The target is a secreted protein from the rust fungus Puccinia striiformis.

Target sequence: MNFSSFSMMLILGLIHCGATYARFPCNNPAYPGPHQATCSRPMKPSDFDPDFPPKKRERWMKSMSIVAPAKPSGGHLTCEHVSIDGHPSEKDKCCKFPKPLEAGNHDNYFNSILATLCYNA

Starting nanobody: QVQLQESGGGLEQPGGSLRLSCATSGVDFVIFEIGWYRQAPGKQRELVATFEDGDVIDYADFVEGRFTISRDNAKNTVYLQMNGLRPEDTAVYYCHAQVYDLRTGLYLRYWGQGTQVTVSS

Numbering runs sequentially along each chain, with no antibody scheme. All structures and binding outcomes here are computational estimates, and none has been measured.

The nanobody starts with all three binding loops on the target. In CDR1, Val30 and Phe32 rest on the target's stretch from Phe110 to Thr116. In CDR2, Glu52 and Val56 meet the target's Arg59, while Asp53 reaches its Phe110 and Ser112. In CDR3, Tyr100 and Leu102 cover a largely hydrophobic patch around the target's Leu117. Every swap is made in the nanobody, and each candidate is built on and compared with the best design so far.

## Candidate 1

CDR2's Val56 rests on the target's Arg59, and CDR3's Tyr100 on its Pro98, Tyr109, Ile113 and Leu117. Should you expect isoleucine in place of Val56, with lysine in place of Tyr100, to boost binding?

Result: No, expect a steep decline. No reliable pose emerges. Lysine probably suits the hydrophobic patch poorly, though either swap could contribute.

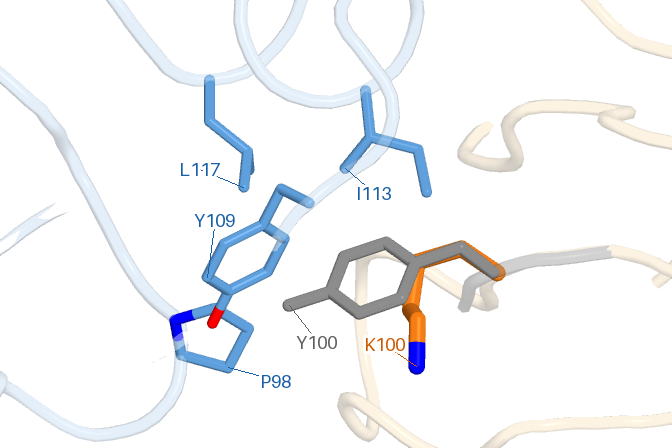
Lysine in place of Tyr100, overlaid on the earlier pose near target Pro98, Tyr109, Ile113 and Leu117, with the old side chain gray, the new orange and target residues blue. Throughout, dashed lines are the polar contacts of just the one model drawn; the description keeps to bonds found in a majority of the models.

## Candidate 2

Phe32 lies against the target's Phe110, and Glu52 forms a salt bridge with its Arg59. Does glutamine in place of both damage binding?

Result: It does; predicted binding suffers. Gln32 still meets Phe110, but Gln52 only grazes Arg59. The nanobody's Tyr107 gains contact with Phe110, while its Val30 and Tyr100 lose the target's Ser112 and Leu117, respectively. Losing a ring and a charge together may loosen the fit.

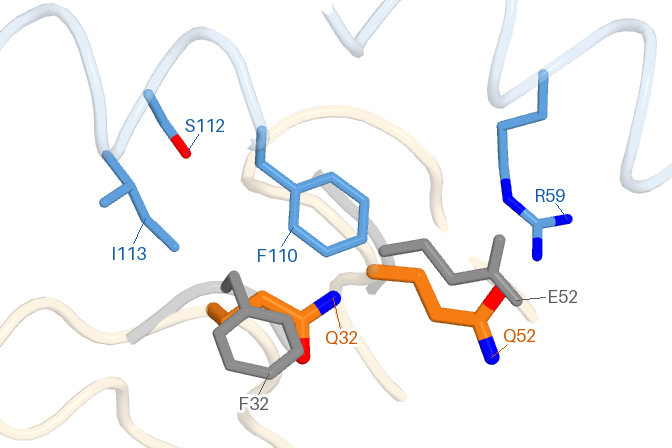
Glutamine in place of Phe32 and Glu52, near target Arg59 and Phe110.

## Candidate 3

Val30 sits against Ser112, Ile113 and Thr116 on a target helix. Does methionine in place of Val30 improve or worsen binding?

Result: It is predicted to worsen it, and the pose becomes uncertain. The site may prefer a compact side chain to a long, flexible one.

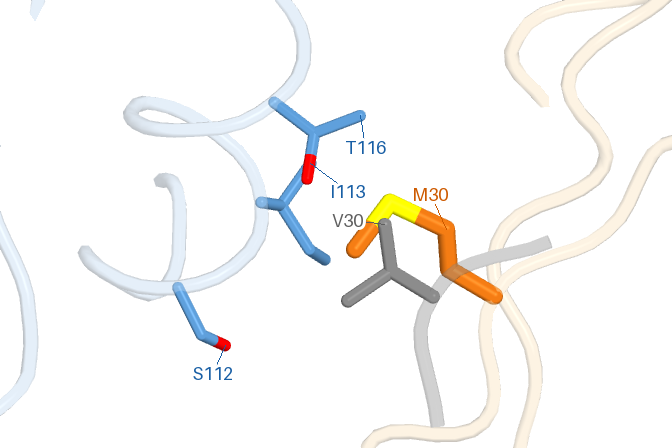
Methionine in place of Val30, near target Ser112, Ile113 and Thr116.

## Candidate 4

Asp53 touches the target's Phe110 and hydrogen-bonds to its Ser112, while CDR3's Asp101 brushes its Pro98. How will glutamate in place of Asp53, with glutamine in place of Asp101, affect complex formation?

Result: Complex formation is predicted to be strongly disfavoured, with no dependable pose. Glutamate's extra length may spoil the hydrogen bond, but its effect is not isolated.

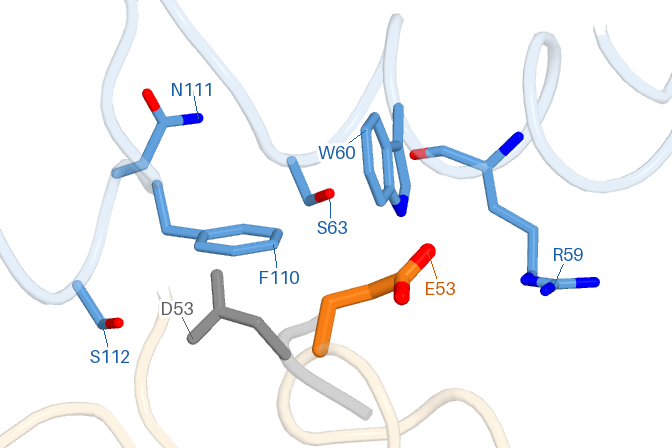
Glutamate in place of Asp53, overlaid on the earlier pose near target Phe110 and Ser112.

## Candidate 5

Tyr100 spans the target's Pro98, Tyr109, Ile113 and Leu117. Should you expect isoleucine in place of Tyr100 to boost binding?

Result: No, expect a large decline. This swap alone leaves no trustworthy pose. Hydrophobicity seems insufficient here, and the patch probably needs the ring's breadth and reach.

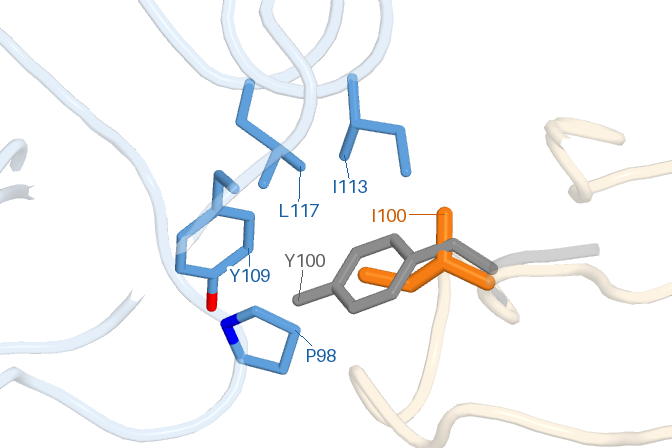
Isoleucine in place of Tyr100, near target Pro98, Tyr109, Ile113 and Leu117.

## Candidate 6

CDR3's Tyr107 lightly touches the target's Asn108, Tyr109 and Ile113. Does glutamine in place of Tyr107 damage binding?

Result: It does; modelled binding suffers. Gln107 makes no lasting contact with the target. Even a peripheral ring may help cover the surface or support the loop.

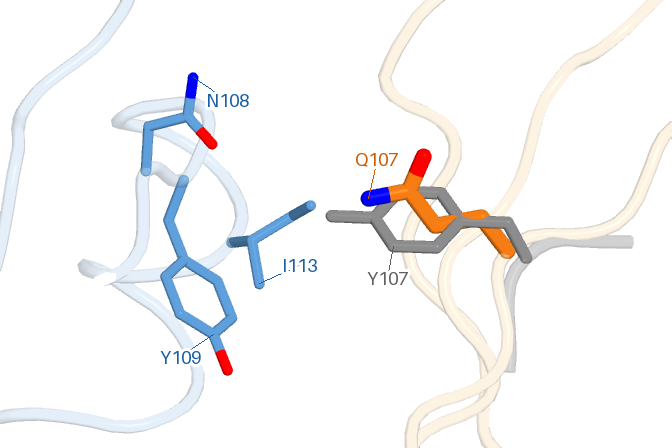
Glutamine in place of Tyr107, near target Asn108, Tyr109 and Ile113.

## Candidate 7

Next to Tyr100's patch, Leu102 leans on the target's Thr116 and Leu117. Does glutamate in place of Tyr100, with isoleucine in place of Leu102, improve or worsen binding?

Result: It is predicted to worsen it greatly, leaving no settled pose. Trading the ring for a charge could explain this, so isoleucine's own effect is unknown.

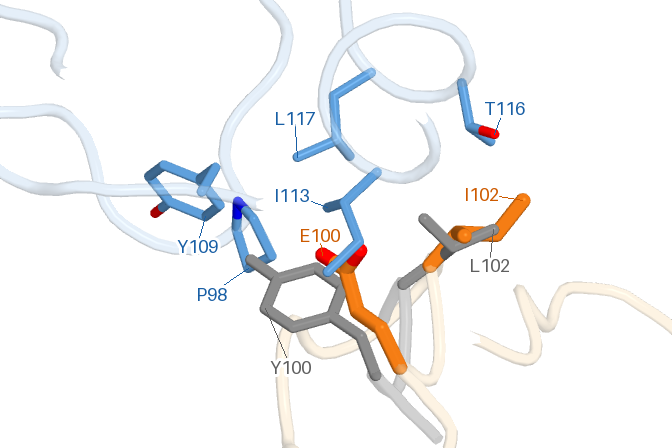
Glutamate in place of Tyr100 and isoleucine in place of Leu102, overlaid on the earlier pose near target Tyr109, Ile113 and Leu117.

## Candidate 8

Val30 and Leu102 both touch the target helix that carries Thr116. What will arginine in place of Val30, with glutamate in place of Leu102, do to complex formation?

Result: It is predicted to be heavily disfavoured, and no credible pose appears. Both swaps put charge where nonpolar side chains lay, probably making burial costly.

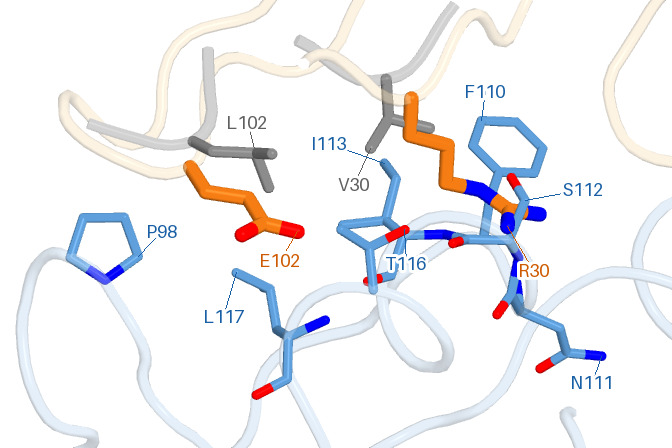
Arginine in place of Val30 and glutamate in place of Leu102, overlaid on the earlier pose near target Ile113, Thr116 and Leu117.

## Candidate 9

In CDR3, Asp101 and Thr104 only skim the target's Pro98. Should you expect isoleucine in place of Asp101, with leucine in place of Thr104, to boost binding?

Result: No, expect a sharp decline, with no reliable pose. Such light contacts do not explain the loss; these polar residues may help shape the loop.

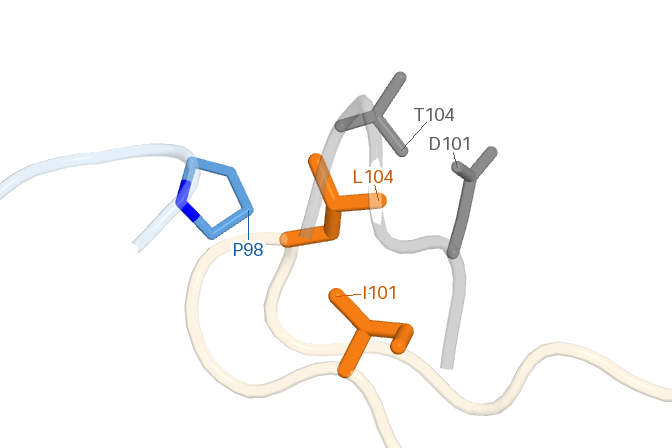
Isoleucine in place of Asp101 and leucine in place of Thr104, overlaid on the earlier pose near target Pro98.

## Candidate 10

Tyr100 covers the target's patch around Tyr109 and Ile113, whose edge Tyr107 grazes. Does lysine in place of Tyr100, with tryptophan in place of Tyr107, damage binding?

Result: It does; predicted binding suffers badly, and the pose is unresolved. A larger ring nearby apparently cannot make up for losing Tyr100.

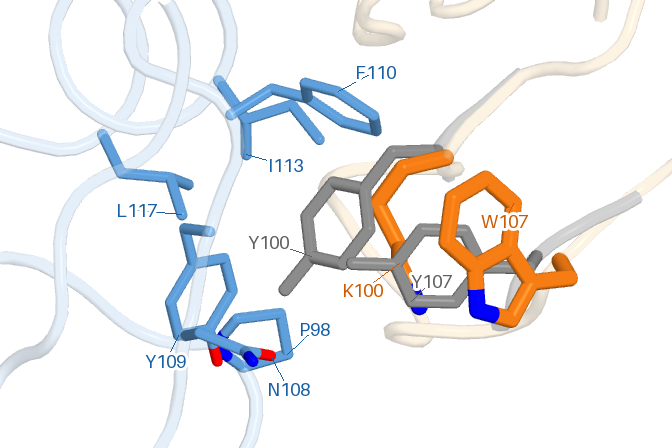
Lysine in place of Tyr100 and tryptophan in place of Tyr107, overlaid on the earlier pose near target Asn108, Tyr109 and Ile113.

## Candidate 11

Phe32 meets the target's Phe110, and Tyr100 its Pro98, Tyr109, Ile113 and Leu117. Does proline in place of Phe32, with leucine in place of Tyr100, improve or worsen binding?

Result: It is predicted to worsen it severely, with no convincing pose. Two aromatic contacts disappear together, and proline may also distort CDR1.

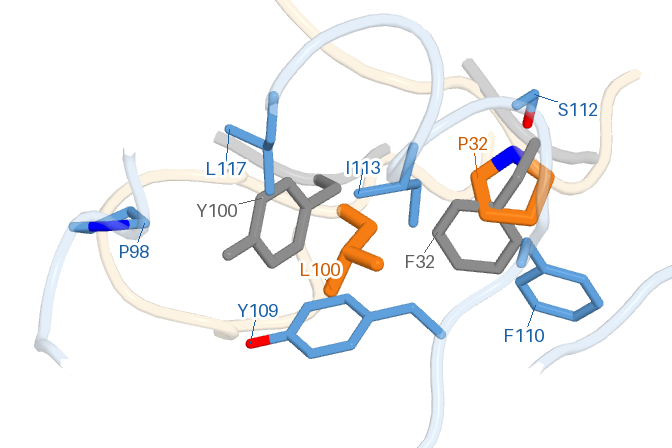
Proline in place of Phe32 and leucine in place of Tyr100, overlaid on the earlier pose near target Tyr109, Phe110 and Ile113.

## Candidate 12

Val56 rests on the target's Arg59, and CDR3's Gly105 brushes its Pro98. How will serine in place of Val56, with valine in place of Gly105, affect complex formation?

Result: It is predicted to be strongly disfavoured, and the pose is unreliable. Serine offers less nonpolar surface, while valine may crowd or strain CDR3.

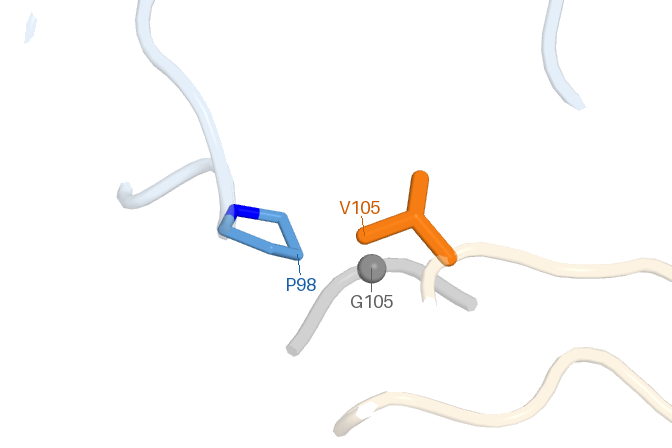
Valine in place of Gly105, near target Pro98.

## Candidate 13

In CDR3, Arg103 skims the target's Pro98, and Leu106 has no consistent contact. Should you expect valine in place of Arg103, with aspartate in place of Leu106, to boost binding?

Result: Yes, a boost is predicted, and both swaps carry forward. Val103 still only skims Pro98, but Asp106 forms a salt bridge with the target's Lys99. That pairing may help, as may removing arginine's positive charge nearby.

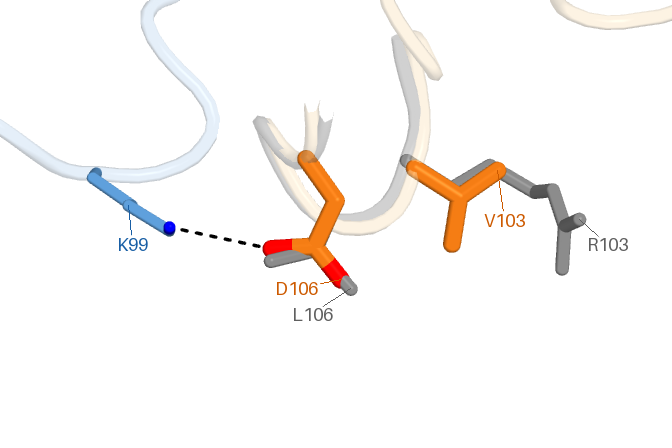
Valine in place of Arg103 and aspartate in place of Leu106, near target Lys99.

## Candidate 14

Gly105 now lightly touches the target's Pro98 and Lys99. Does leucine in place of Gly105 damage binding?

Result: It does; predicted binding falls steeply, with no dependable pose. The loop may need glycine's small size or backbone freedom, which would also fit the valine result.

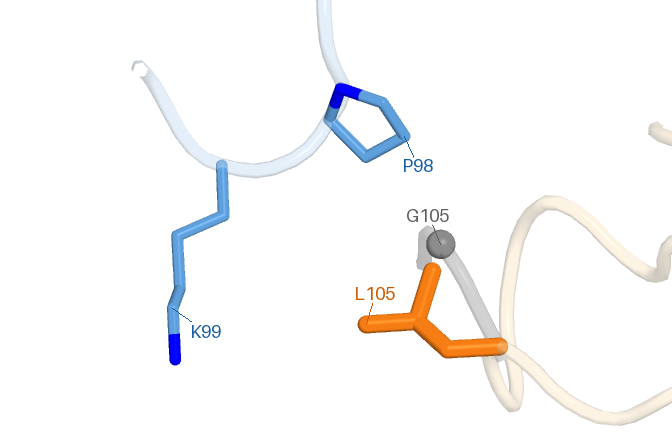
Leucine in place of Gly105, near target Pro98 and Lys99.

## Candidate 15

Phe32 now contacts the target's Phe110 and Ile113, and Glu52 still pairs with its Arg59. Does tyrosine in place of Phe32, with isoleucine in place of Glu52, improve or worsen binding?

Result: It is predicted to improve it, and both swaps are kept. Tyr32 retains both contacts, while Ile52 gives up the salt bridge and grazes the target's Ser63 and Phe110. The bridge therefore looks dispensable, though the contacts do not show which swap brings the gain.

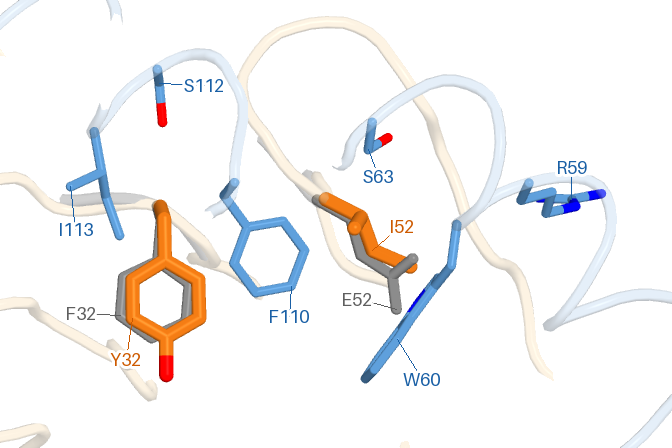
Tyrosine in place of Phe32 and isoleucine in place of Glu52, near target Arg59, Ser63, Phe110 and Ile113.

## Candidate 16

Ile52 makes only glancing contact with the target's Ser63 and Phe110. What will leucine in place of Ile52 do to complex formation?

Result: Complex formation is predicted to be favoured, and the swap is kept. Leu52 nestles against the target's Arg59, Trp60, Ser63 and Phe110. Branching farther from the backbone probably lets it fill this site better.

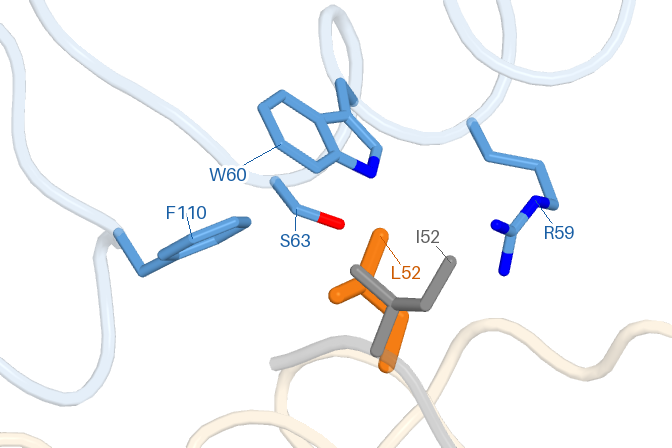
Leucine in place of Ile52, near target Arg59, Trp60, Ser63 and Phe110.

## Candidate 17

Val30 rests on the target's Ser112, Ile113 and Thr116. Asp53 touches its Ser63 and Phe110 and hydrogen-bonds to Ser112's side chain and backbone. Should you expect leucine in place of Val30, with isoleucine in place of Asp53, to boost binding?

Result: No, expect a decline. Leu30 keeps only Ile113, and Ile53 keeps Ser63 and Phe110 but loses the hydrogen bonds. The nanobody's Tyr107 settles onto Ile113, but its Leu52 slips off Ser63 and Phe110, and its Asp58 stops packing against the target's Arg59. Losing the grip on Ser112 may shift CDR2.

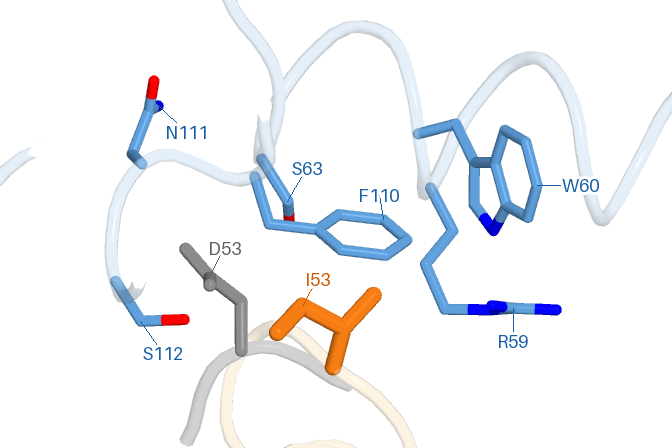
Isoleucine in place of Asp53, near target Ser63, Phe110 and Ser112.

## What the target wants

The best design overall is candidate 16, carrying Tyr32, Leu52, Val103 and Asp106. It is predicted to bind far better than the starting nanobody, with moderate confidence in the modelled interface.

Final sequence: QVQLQESGGGLEQPGGSLRLSCATSGVDFVIYEIGWYRQAPGKQRELVATFLDGDVIDYADFVEGRFTISRDNAKNTVYLQMNGLRPEDTAVYYCHAQVYDLVTGDYLRYWGQGTQVTVSS

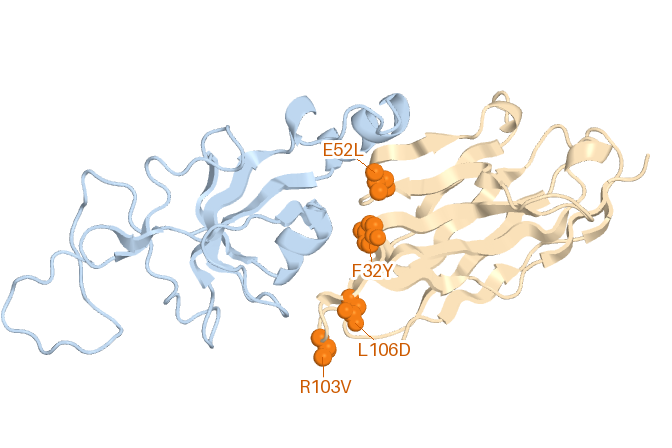
The final complex, with the target pale blue, the nanobody pale orange and side chains that differ from the start as orange spheres.

The predictions favour a mostly hydrophobic core. The nanobody's Tyr100 spreads over the target's Pro98, Tyr109, Ile113 and Leu117, with compact Val30 and nonpolar Leu102 along the same target helix. An aromatic ring at nanobody position 32 and leucine at 52 suit the surface around the target's Phe110, while short, polar Asp53 holds the target's Ser112.

Around this core, they favour acidic side chains facing the target's positive charges. The nanobody's Asp106 pairs with Lys99, its Glu33 with Arg59, and its Asp58 with Lys55 and Arg59, although Glu33 and Asp58 are never varied.

They argue against replacing the nanobody's Tyr100 with aliphatic or charged residues, enlarging Val30, adding bulk at Gly105 or removing the ring at 107. On weaker evidence from paired swaps, they also favour leaving Asp53 and Asp101 alone and keeping charge away from position 102.